Interviewer: An isoleucine on a strand of the target, a soluble P-type ATPase from Negativicutes, offers a nanobody both a greasy side chain and a backbone to pair with.

The target sequence is: MISVQLPNGRQYEFRHVVFDYDGTLAEEGRMSDEARQLLAELAAKTHVAVITADTFGLAHQELAAVPEVELIILAAGQDGTEKARCIQEWGAEHTVVVGNGVNDQPMFFIAGLKICVLGPEGASTGVLAAANIVVRSPADAIRLLLNSKRLIAILRT

The starting nanobody is: QVQLVESGGGLVQTGGSLRLSCAASGRTFSISSMGWFRQAPGKEREFVSSIYLGDDSTFYANSVKGRFTISRDNAKNTVYLQMNSLKAEDTAVYYCAATVSLIAYSSTPKFYNYWGQGTQVTVSS

The predicted pose of the binder on its target:
């Protein structure tokens, strides 16, 4: 669980972190070793899931070394509403979502904390507009979630 | 409704092979993925392998990769698990599972809607 208490007394409790894969954790379907290692560190502290259409077909292979991360690959023809349904069942307000694409927008509308990765594959303007936080890389997103002081600094009024 | 019936379990020596079968009946056109889970005494049910029926993509747990092969016979609505180089730690009840959800792959049992009764696999030294 990730707990954040702001100086104004506002408290957040996040039990789930959900990542998109392509364009968020990966570039052209491939992850860095750094991102995998950081995901493993995060999964030791809280539930971590990847929910993806798996555009390049590489997600299962690239996450094989991180079995503590839950991977969910959507069936062909499914859209981002299925991602939102998953986090609604887990408790959307206790979920952090990390994404970049149009199919992440339904999750972003309901999640407790929304992090946009504006990386080499770009990000949709809808995700950017809905985000609480924008980062340049998946490693930066994960480091924020591992370090509550960084989260407090960004979220404080 | 979907009914799943496993067969092919049994007793085998370490290093040996077994082939499990899972025959699906009922509303099989609605199945998106089929796979195998196993449960040893006192342990949680764990993912072994699955196949996505949309494009025949296959998935394996790390512990069985390279030794087990999942396949299907579309004409018979049957999924097979070829288990080679069996080890003592492969001893478990093996369950066939199927999902009608909109998921191509998950290793989490709760995403699977239908389960077989299980077939015992025992690997002796």
């Amino acid at each position: 669980m990730i707990s954040v208490q702001l100086p104004n007394g506002r408290q957040y409790e996040f039990r789930h972190v959900v990542f998109d894969y392509d364009g968020t954790l990966a570039e052209e379907g491939r992850m860095s070793d750094e991102a995998r290692q950081l995901l493993a560190e995060l999964a030791a502290k809280t539930h971590v899931a990847v929910i993806t259409a798996d555009t390049f077909g590489l997600a299962h292979q690239e996450l094989a070394a991180v079995p503590e991360v839950e991977l969910i690959i959507l069936a062909a023809g499914q859209d981002g509403t299925e991602k939102a349904r998953c986090i609604q069942e887990w408790g959307a307000e206790h979920t952090v979502v990390v994404g970049n694409g149009v199919n992440d927008q339904p999750m972003f509308f309901i999640a407790g904390l929304k992090i946009c990765v504006l990386g080499p594959e770009g990000a949709s303007t809808g995700v950017l507009a809905a985000a609480n936080i924008v980062v340049r890389s998946p490693a930066d997103a994960i480091r924020l979630l591992l370090n509550s002081k960084r989260l407090i600094a960004i979220l404080r009024t | 409704q979907v009914q799943l019936v496993e067969s092919g379990g049994g007793l085998v020596q370490t290093g040996g092979s077994l082939r499990l079968s899972c025959a699906a009946s009922g509303r099989t056109f609605s199945i998106s993925s089929m796979g195998w889970f196993r449960q040893a005494p006192g342990k949680e049910r764990e993912f072994v392998s699955s196949i996505y029926l949309g494009d025949d993509s296959t998935f394996y747990a790390n512990s069985v990769k390279g030794r087990f092969t999942i396949s299907r016979d579309n004409a018979k609505n049957t999924v097979y698990l070829q288990m080679n180089s069996l080890k003592a730690e492969d001893t478990a009840v093996y369950y066939c599972a199927a999902t009608v959800s909109l998921i191509a792959y998950s290793s989490t049992p709760k995403f699977y809607n239908y389960w077989g009764q299980g077939t015992q696999v025992t690997v002796s030294s």

How do they meet?

Designer: That isoleucine is Ile73, numbering sequentially along each chain rather than by an antibody scheme. The binder's CDR3 pairs with its strand, which runs from Glu70 to Leu74, while CDR2 reaches the target's helical His60 and loop residues Ala75 and Ala76. All structures and effects here come from computer predictions, with no experiment to confirm them. Each variant is compared with the template, the best design so far.

Interviewer: What does Phe111 to His do in CDR3?

Designer: Computed binding goes down. Like the phenylalanine, the histidine lies against the target's Ile72, and it adds a hydrogen bond to Glu70. The binder's Ser107 gains bonds to the target's Leu71 backbone, while its Tyr52 loses one to Ala76. A polar ring may be a poorer partner for isoleucine, whatever bonds it adds.

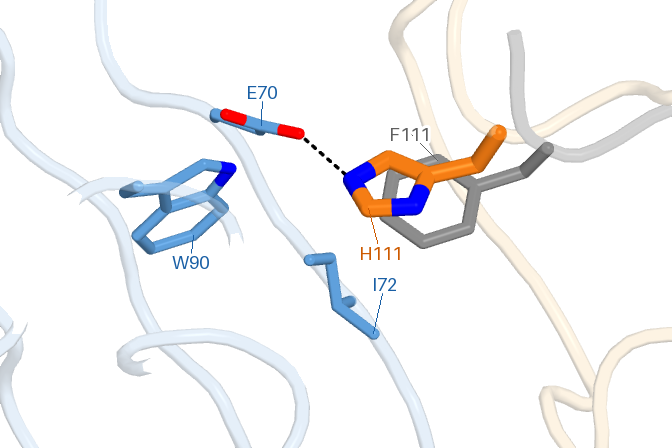
Phe111 to His near Glu70, Ile72 and Trp90, with the old side chain gray, the new one orange and target residues blue. Throughout, dashed lines are the polar contacts of just the one model drawn; some don't hold up in repeat predictions, and the text doesn't count them.

Interviewer: And Tyr105 to Phe with Phe111 to Ile, both in CDR3?

Designer: Predicted binding is greatly reduced. In the template, Tyr105 rests on the target's His60, Leu71 and Ile73, and Phe111 covers Ile72. The variant cannot be placed reliably, so I cannot describe new contacts or separate the swaps.

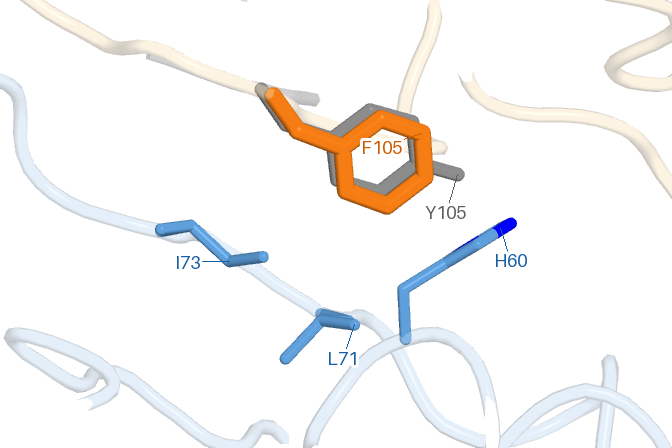
Tyr105 to Phe beside the target's His60, Leu71 and Ile73.

Interviewer: What about Phe111 to Val alone?

Designer: It is a poorer predicted binder. Valine gives up the target's Ile72 and only grazes Glu70, and the binder's Tyr52 again loses its bond to Ala76. Being nonpolar seems insufficient here without the reach of a ring.

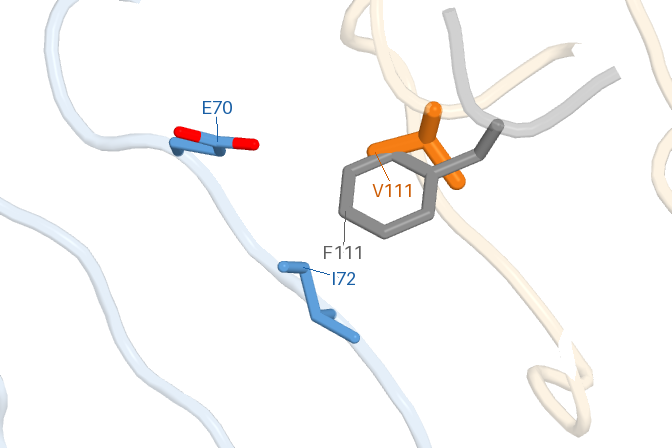
Phe111 to Val near the target's Glu70 and Ile72.

Interviewer: How do Thr108 to Arg and Lys110 to Arg fare together in CDR3?

Designer: They are expected to enhance affinity greatly, and this variant becomes the template. Position 108 trades a hydrogen bond to the target's Glu70 for packing against it. At 110, where lysine only brushes the target's Trp90, arginine lies against that ring and forms a salt bridge with Glu70. Its flat, charged tip plausibly suits an acid beside an aromatic, though neither swap can be credited alone.

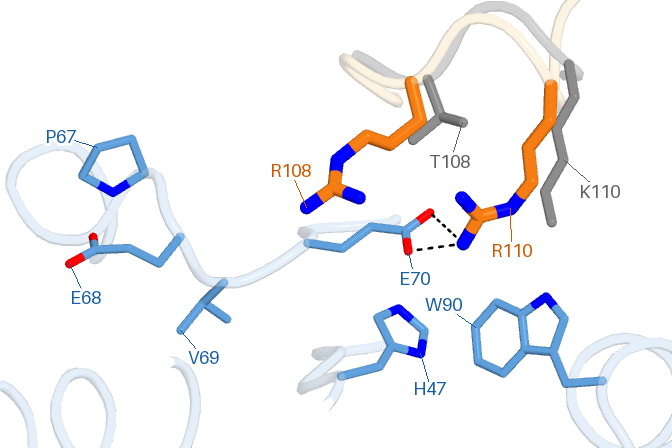
Thr108 to Arg and Lys110 to Arg around the target's Pro67, Glu70 and Trp90.

Interviewer: What comes of Tyr52 to Leu in CDR2 with Tyr105 to Lys?

Designer: Computed binding goes down sharply, and no dependable complex emerges. The template's Tyr52 contacts the target's Ala75 and bonds to the Ala76 backbone, which leucine's side chain cannot do. Its Tyr105, now also hydrogen-bonded to His60, covers a largely nonpolar patch that may suit lysine badly. Either swap could be responsible.

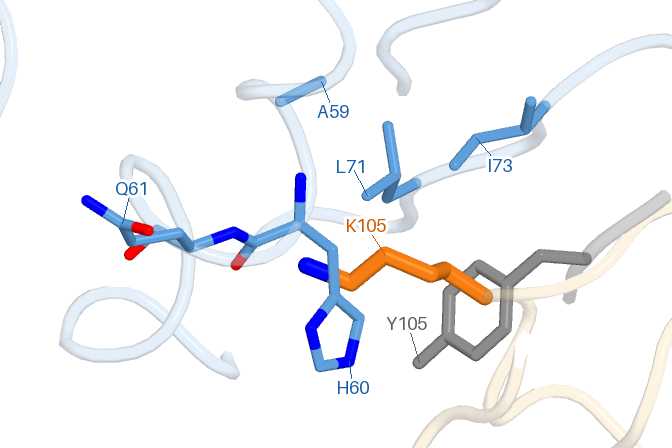
Tyr105 to Lys, laid onto the template's pose, near the target's His60, Leu71 and Ile73.

Interviewer: And Leu102 to Pro, in CDR3?

Designer: Predicted binding is improved, so proline enters the template. Both residues make a backbone hydrogen bond with the target's Ala75 and sit against Gln78 and Glu82, so the contacts do not explain the gain. Proline may stiffen the loop in a shape suited to pairing with the strand.

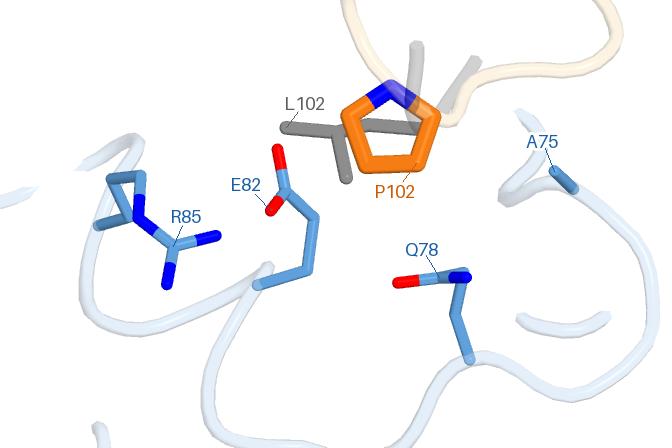
Leu102 to Pro beside the target's Ala75, Gln78 and Glu82.

Interviewer: What happens with Gly54 to Asp in CDR2?

Designer: Predicted binding is unchanged. Glycine has no lasting contact with the target, and aspartate only skims Ala76. The position appears too peripheral for this charge to matter, and the template keeps glycine.

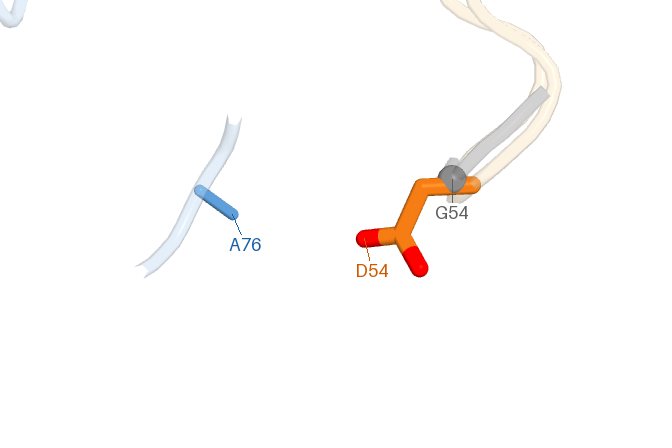
Gly54 to Asp near the target's Ala76.

Interviewer: What about Ser32 to Tyr in CDR1, Ser57 to Arg in CDR2 and Arg110 to Tyr?

Designer: This is a better predicted binder, and all three swaps carry forward. Tyr32 settles on the target's Ala75, which serine hardly reaches. Arg57 turns an idle position into a salt bridge with the target's Asp54. Tyr110 gives up Trp90 and replaces the salt bridge to Glu70 with a hydrogen bond. The binder's Arg108 takes over that bridge, losing a bond to the target's Pro67 backbone. Engaging both acids may help, but the individual contributions are unknown.

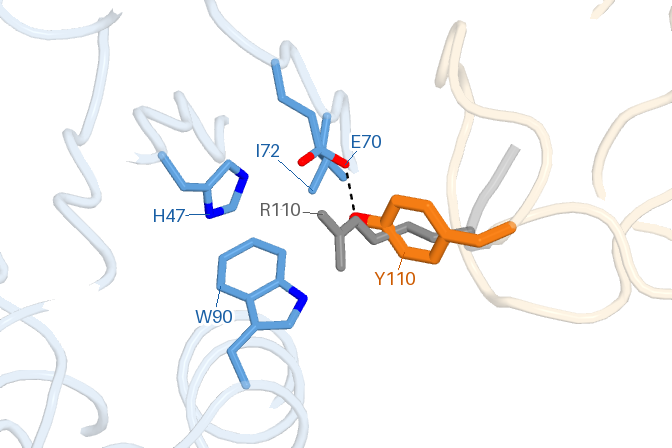
Arg110 to Tyr among the target's His47, Glu70, Ile72 and Trp90.

Interviewer: How about Phe59 to Thr in CDR2, with Ala104 to Lys and Tyr105 to Ile in CDR3?

Designer: They are expected to reduce affinity severely, and the binder's placement becomes uncertain. In the template, all three positions touch the target's Ile73, with 104 and 105 pairing with its backbone. Removing two rings while adding a long, charged side chain probably disrupts this shared patch.

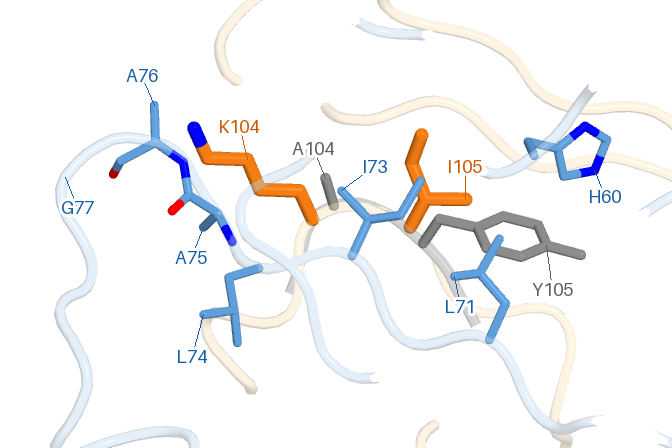
Tyr105 to Ile and Ala104 to Lys, laid onto the template's pose, near the target's His60, Ile73 and Ala75.

Interviewer: What does Tyr105 to Met do by itself?

Designer: Computed binding goes down. Methionine keeps the target's Leu71 and Ile73, including the backbone pairing, but lets go of His60. Despite some new contacts elsewhere, the binder loses Arg108's salt bridge and the bond from its framework Asn62 to the target's Ala64. A flexible chain seems to span this patch less well than a ring.

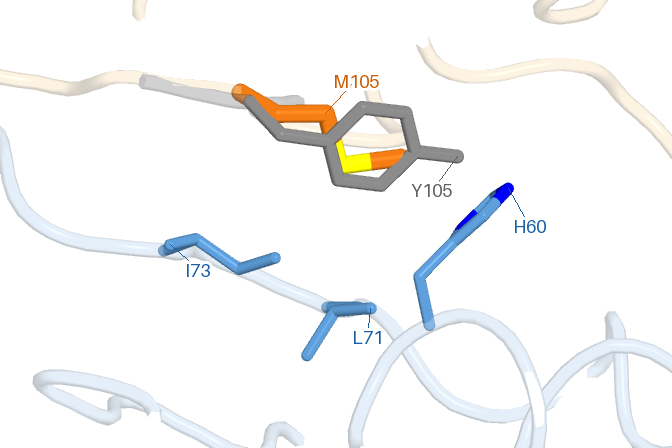
Tyr105 to Met beside the target's His60, Leu71 and Ile73.

Interviewer: And Phe59 to Asn, Tyr105 to Met and Arg108 to Ile together?

Designer: That is a far poorer predicted binder, with no trustworthy arrangement to inspect. Since methionine alone costs less, the other swaps probably add to the damage. They remove the ring of Phe59, which rests on the target's His60 and Ile73, and the charge that pairs with Glu70.

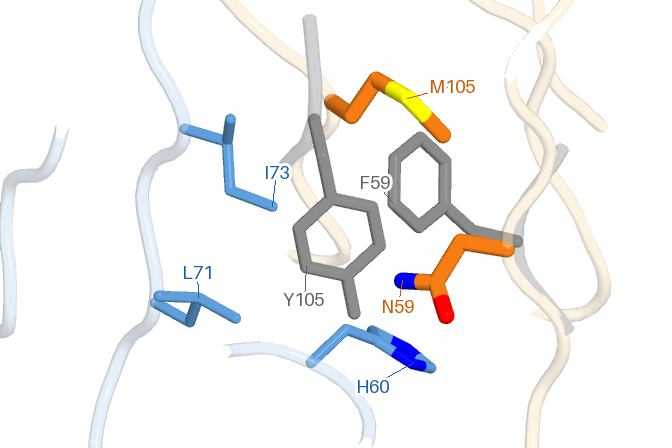
Tyr105 to Met and Phe59 to Asn, laid onto the template's pose, near the target's His60, Leu71 and Ile73.

Interviewer: What about Tyr105 to Phe on its own?

Designer: Predicted binding is essentially unchanged, and tyrosine stays. Phenylalanine loses the hydrogen bond to the target's His60 but preserves the packing and backbone pairing, so the hydroxyl looks dispensable. This casts suspicion on Phe111 to Ile in the earlier pair, although that variant has a different template.

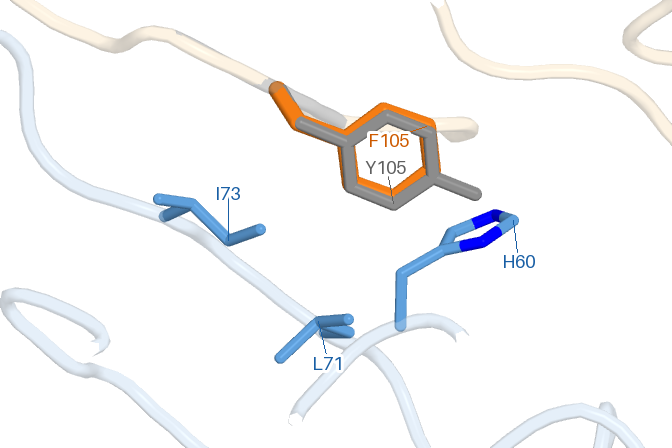
Tyr105 to Phe against the target's His60, Leu71 and Ile73.

Interviewer: And Tyr105 to His?

Designer: The swap is expected to reduce affinity. Histidine holds the target's His60 and Ile73 but misses Leu71, and the binder's Asn62 loses its bond to Ala64. Methionine misses one side of the patch and histidine the other, suggesting that a larger, less polar ring is needed to cover it all.

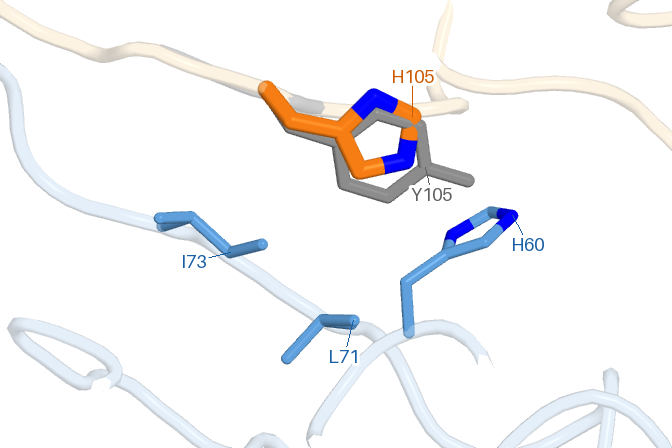
Tyr105 to His near the target's His60, Leu71 and Ile73.

Interviewer: How does Arg108 to Phe fare?

Designer: Predicted binding is reduced. Phenylalanine still leans on the target's Glu70 but cannot form arginine's salt bridge. Bulk apparently does not substitute for positive charge beside this acid.

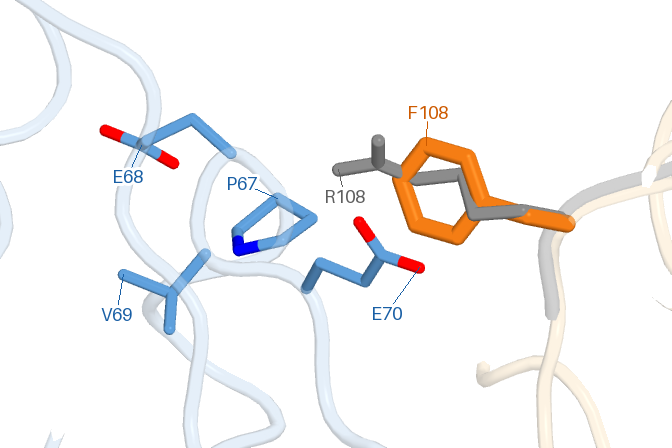
Arg108 to Phe by the target's Pro67, Glu68, Val69 and Glu70.

Interviewer: What follows from Phe59 to Ile with Tyr110 to Met?

Designer: Computed binding goes down steeply. Ile59 retains the target's His60 but loses Ile73, while Met110 has no persistent contact where tyrosine bonds to and packs against Glu70. The binder's Asn62 also loses its bond to Ala64. Both ends of the strand contact thin out, and I cannot say which matters more.

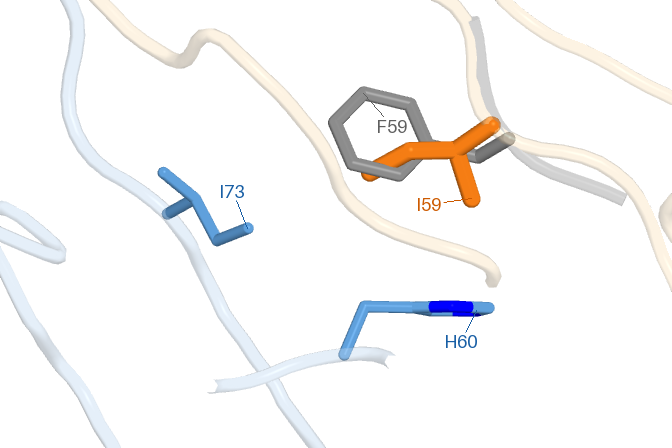
Phe59 to Ile near the target's His60 and Ile73.

Interviewer: What about Tyr32 to Ile, Arg57 to Glu and, in CDR3, Ile103 to Asp?

Designer: Predicted binding is heavily reduced, with no convincing bound structure. Judging from the template, Glu57 would face the like charge of the target's Asp54, Asp103 would put an acid against the nonpolar Ile72, and Ile32 would remove a ring from Ala75. Any of these could contribute.

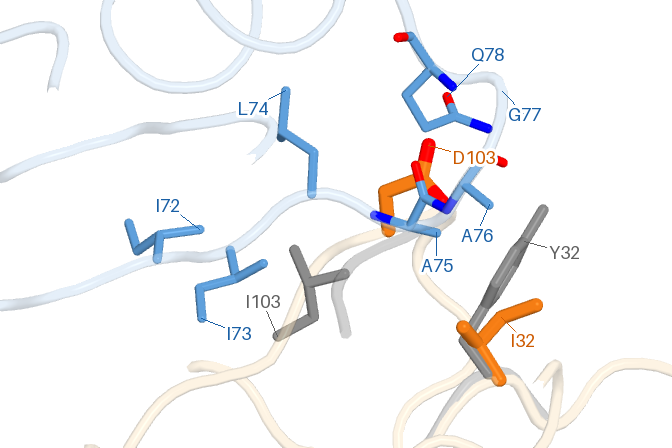
Ile103 to Asp and Tyr32 to Ile, laid onto the template's pose, near the target's Ile72, Leu74 and Ala75.

Interviewer: And Tyr52 to His, Ile103 to Leu and Tyr105 to Phe?

Designer: The variant is a much poorer predicted binder. Leu103 keeps the target's Ile72 and adds Leu74 and Glu82, but His52 loses the bond to Ala76 and scarcely meets Ala75. The binder's Tyr32 and Pro102 lose their hold on Ala75 too, though its Ala104 gains contact there. Phe105 is neutral alone, so the other swaps probably unsettle the fit around this loop.

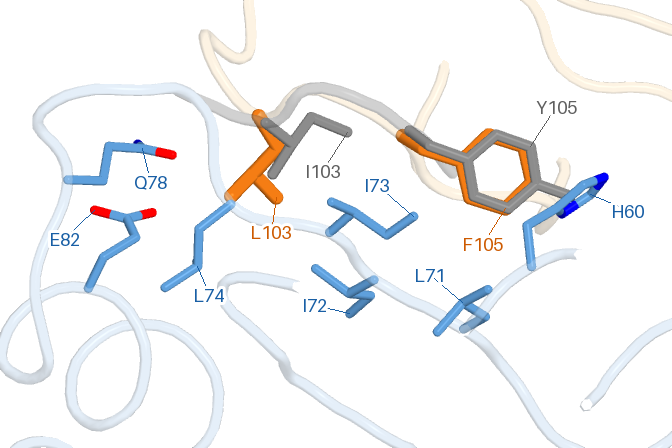
Tyr105 to Phe and Ile103 to Leu among the target's His60, Ile72, Ile73, Leu74 and Glu82.

Interviewer: Which design comes out best overall?

Designer: The template carrying Tyr32, Arg57, Pro102, Arg108 and Tyr110. It is a far better predicted binder than the starting nanobody, and its interface is modelled with confidence.

Its sequence is: QVQLVESGGGLVQTGGSLRLSCAASGRTFSIYSMGWFRQAPGKEREFVSSIYLGDDRTFYANSVKGRFTISRDNAKNTVYLQMNSLKAEDTAVYYCAATVSPIAYSSRPYFYNYWGQGTQVTVSS

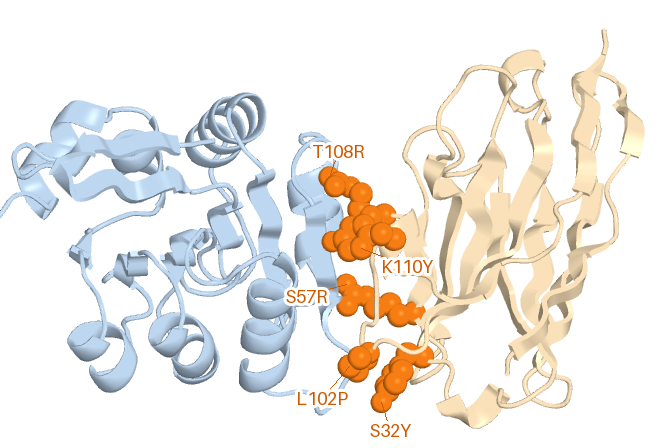
The whole final complex, with the target pale blue, the binder pale orange and side chains that differ from the start as orange spheres.

Interviewer: So what does this target want from a binder?

Designer: The predictions favor a CDR3 that pairs its backbone with the target's Ile73 and Ala75, with proline at binder position 102. They favor tyrosine or phenylalanine at 105 to span the target's His60, Leu71 and Ile73, phenylalanine at 111 over Ile72, and arginine at 108 against Glu70.

From combined swaps only, they also favor the binder's Phe59 and Ala104 on Ile73, Ile103 on Ile72, Tyr32 and Tyr52 at Ala75, Arg57 facing Asp54, and Tyr110 bonding to Glu70.

They disfavor smaller or more polar replacements for the rings at 105 and 111, losing the charge at 108 and, less certainly, putting charges on the strand's nonpolar residues or an acid opposite the target's Asp54.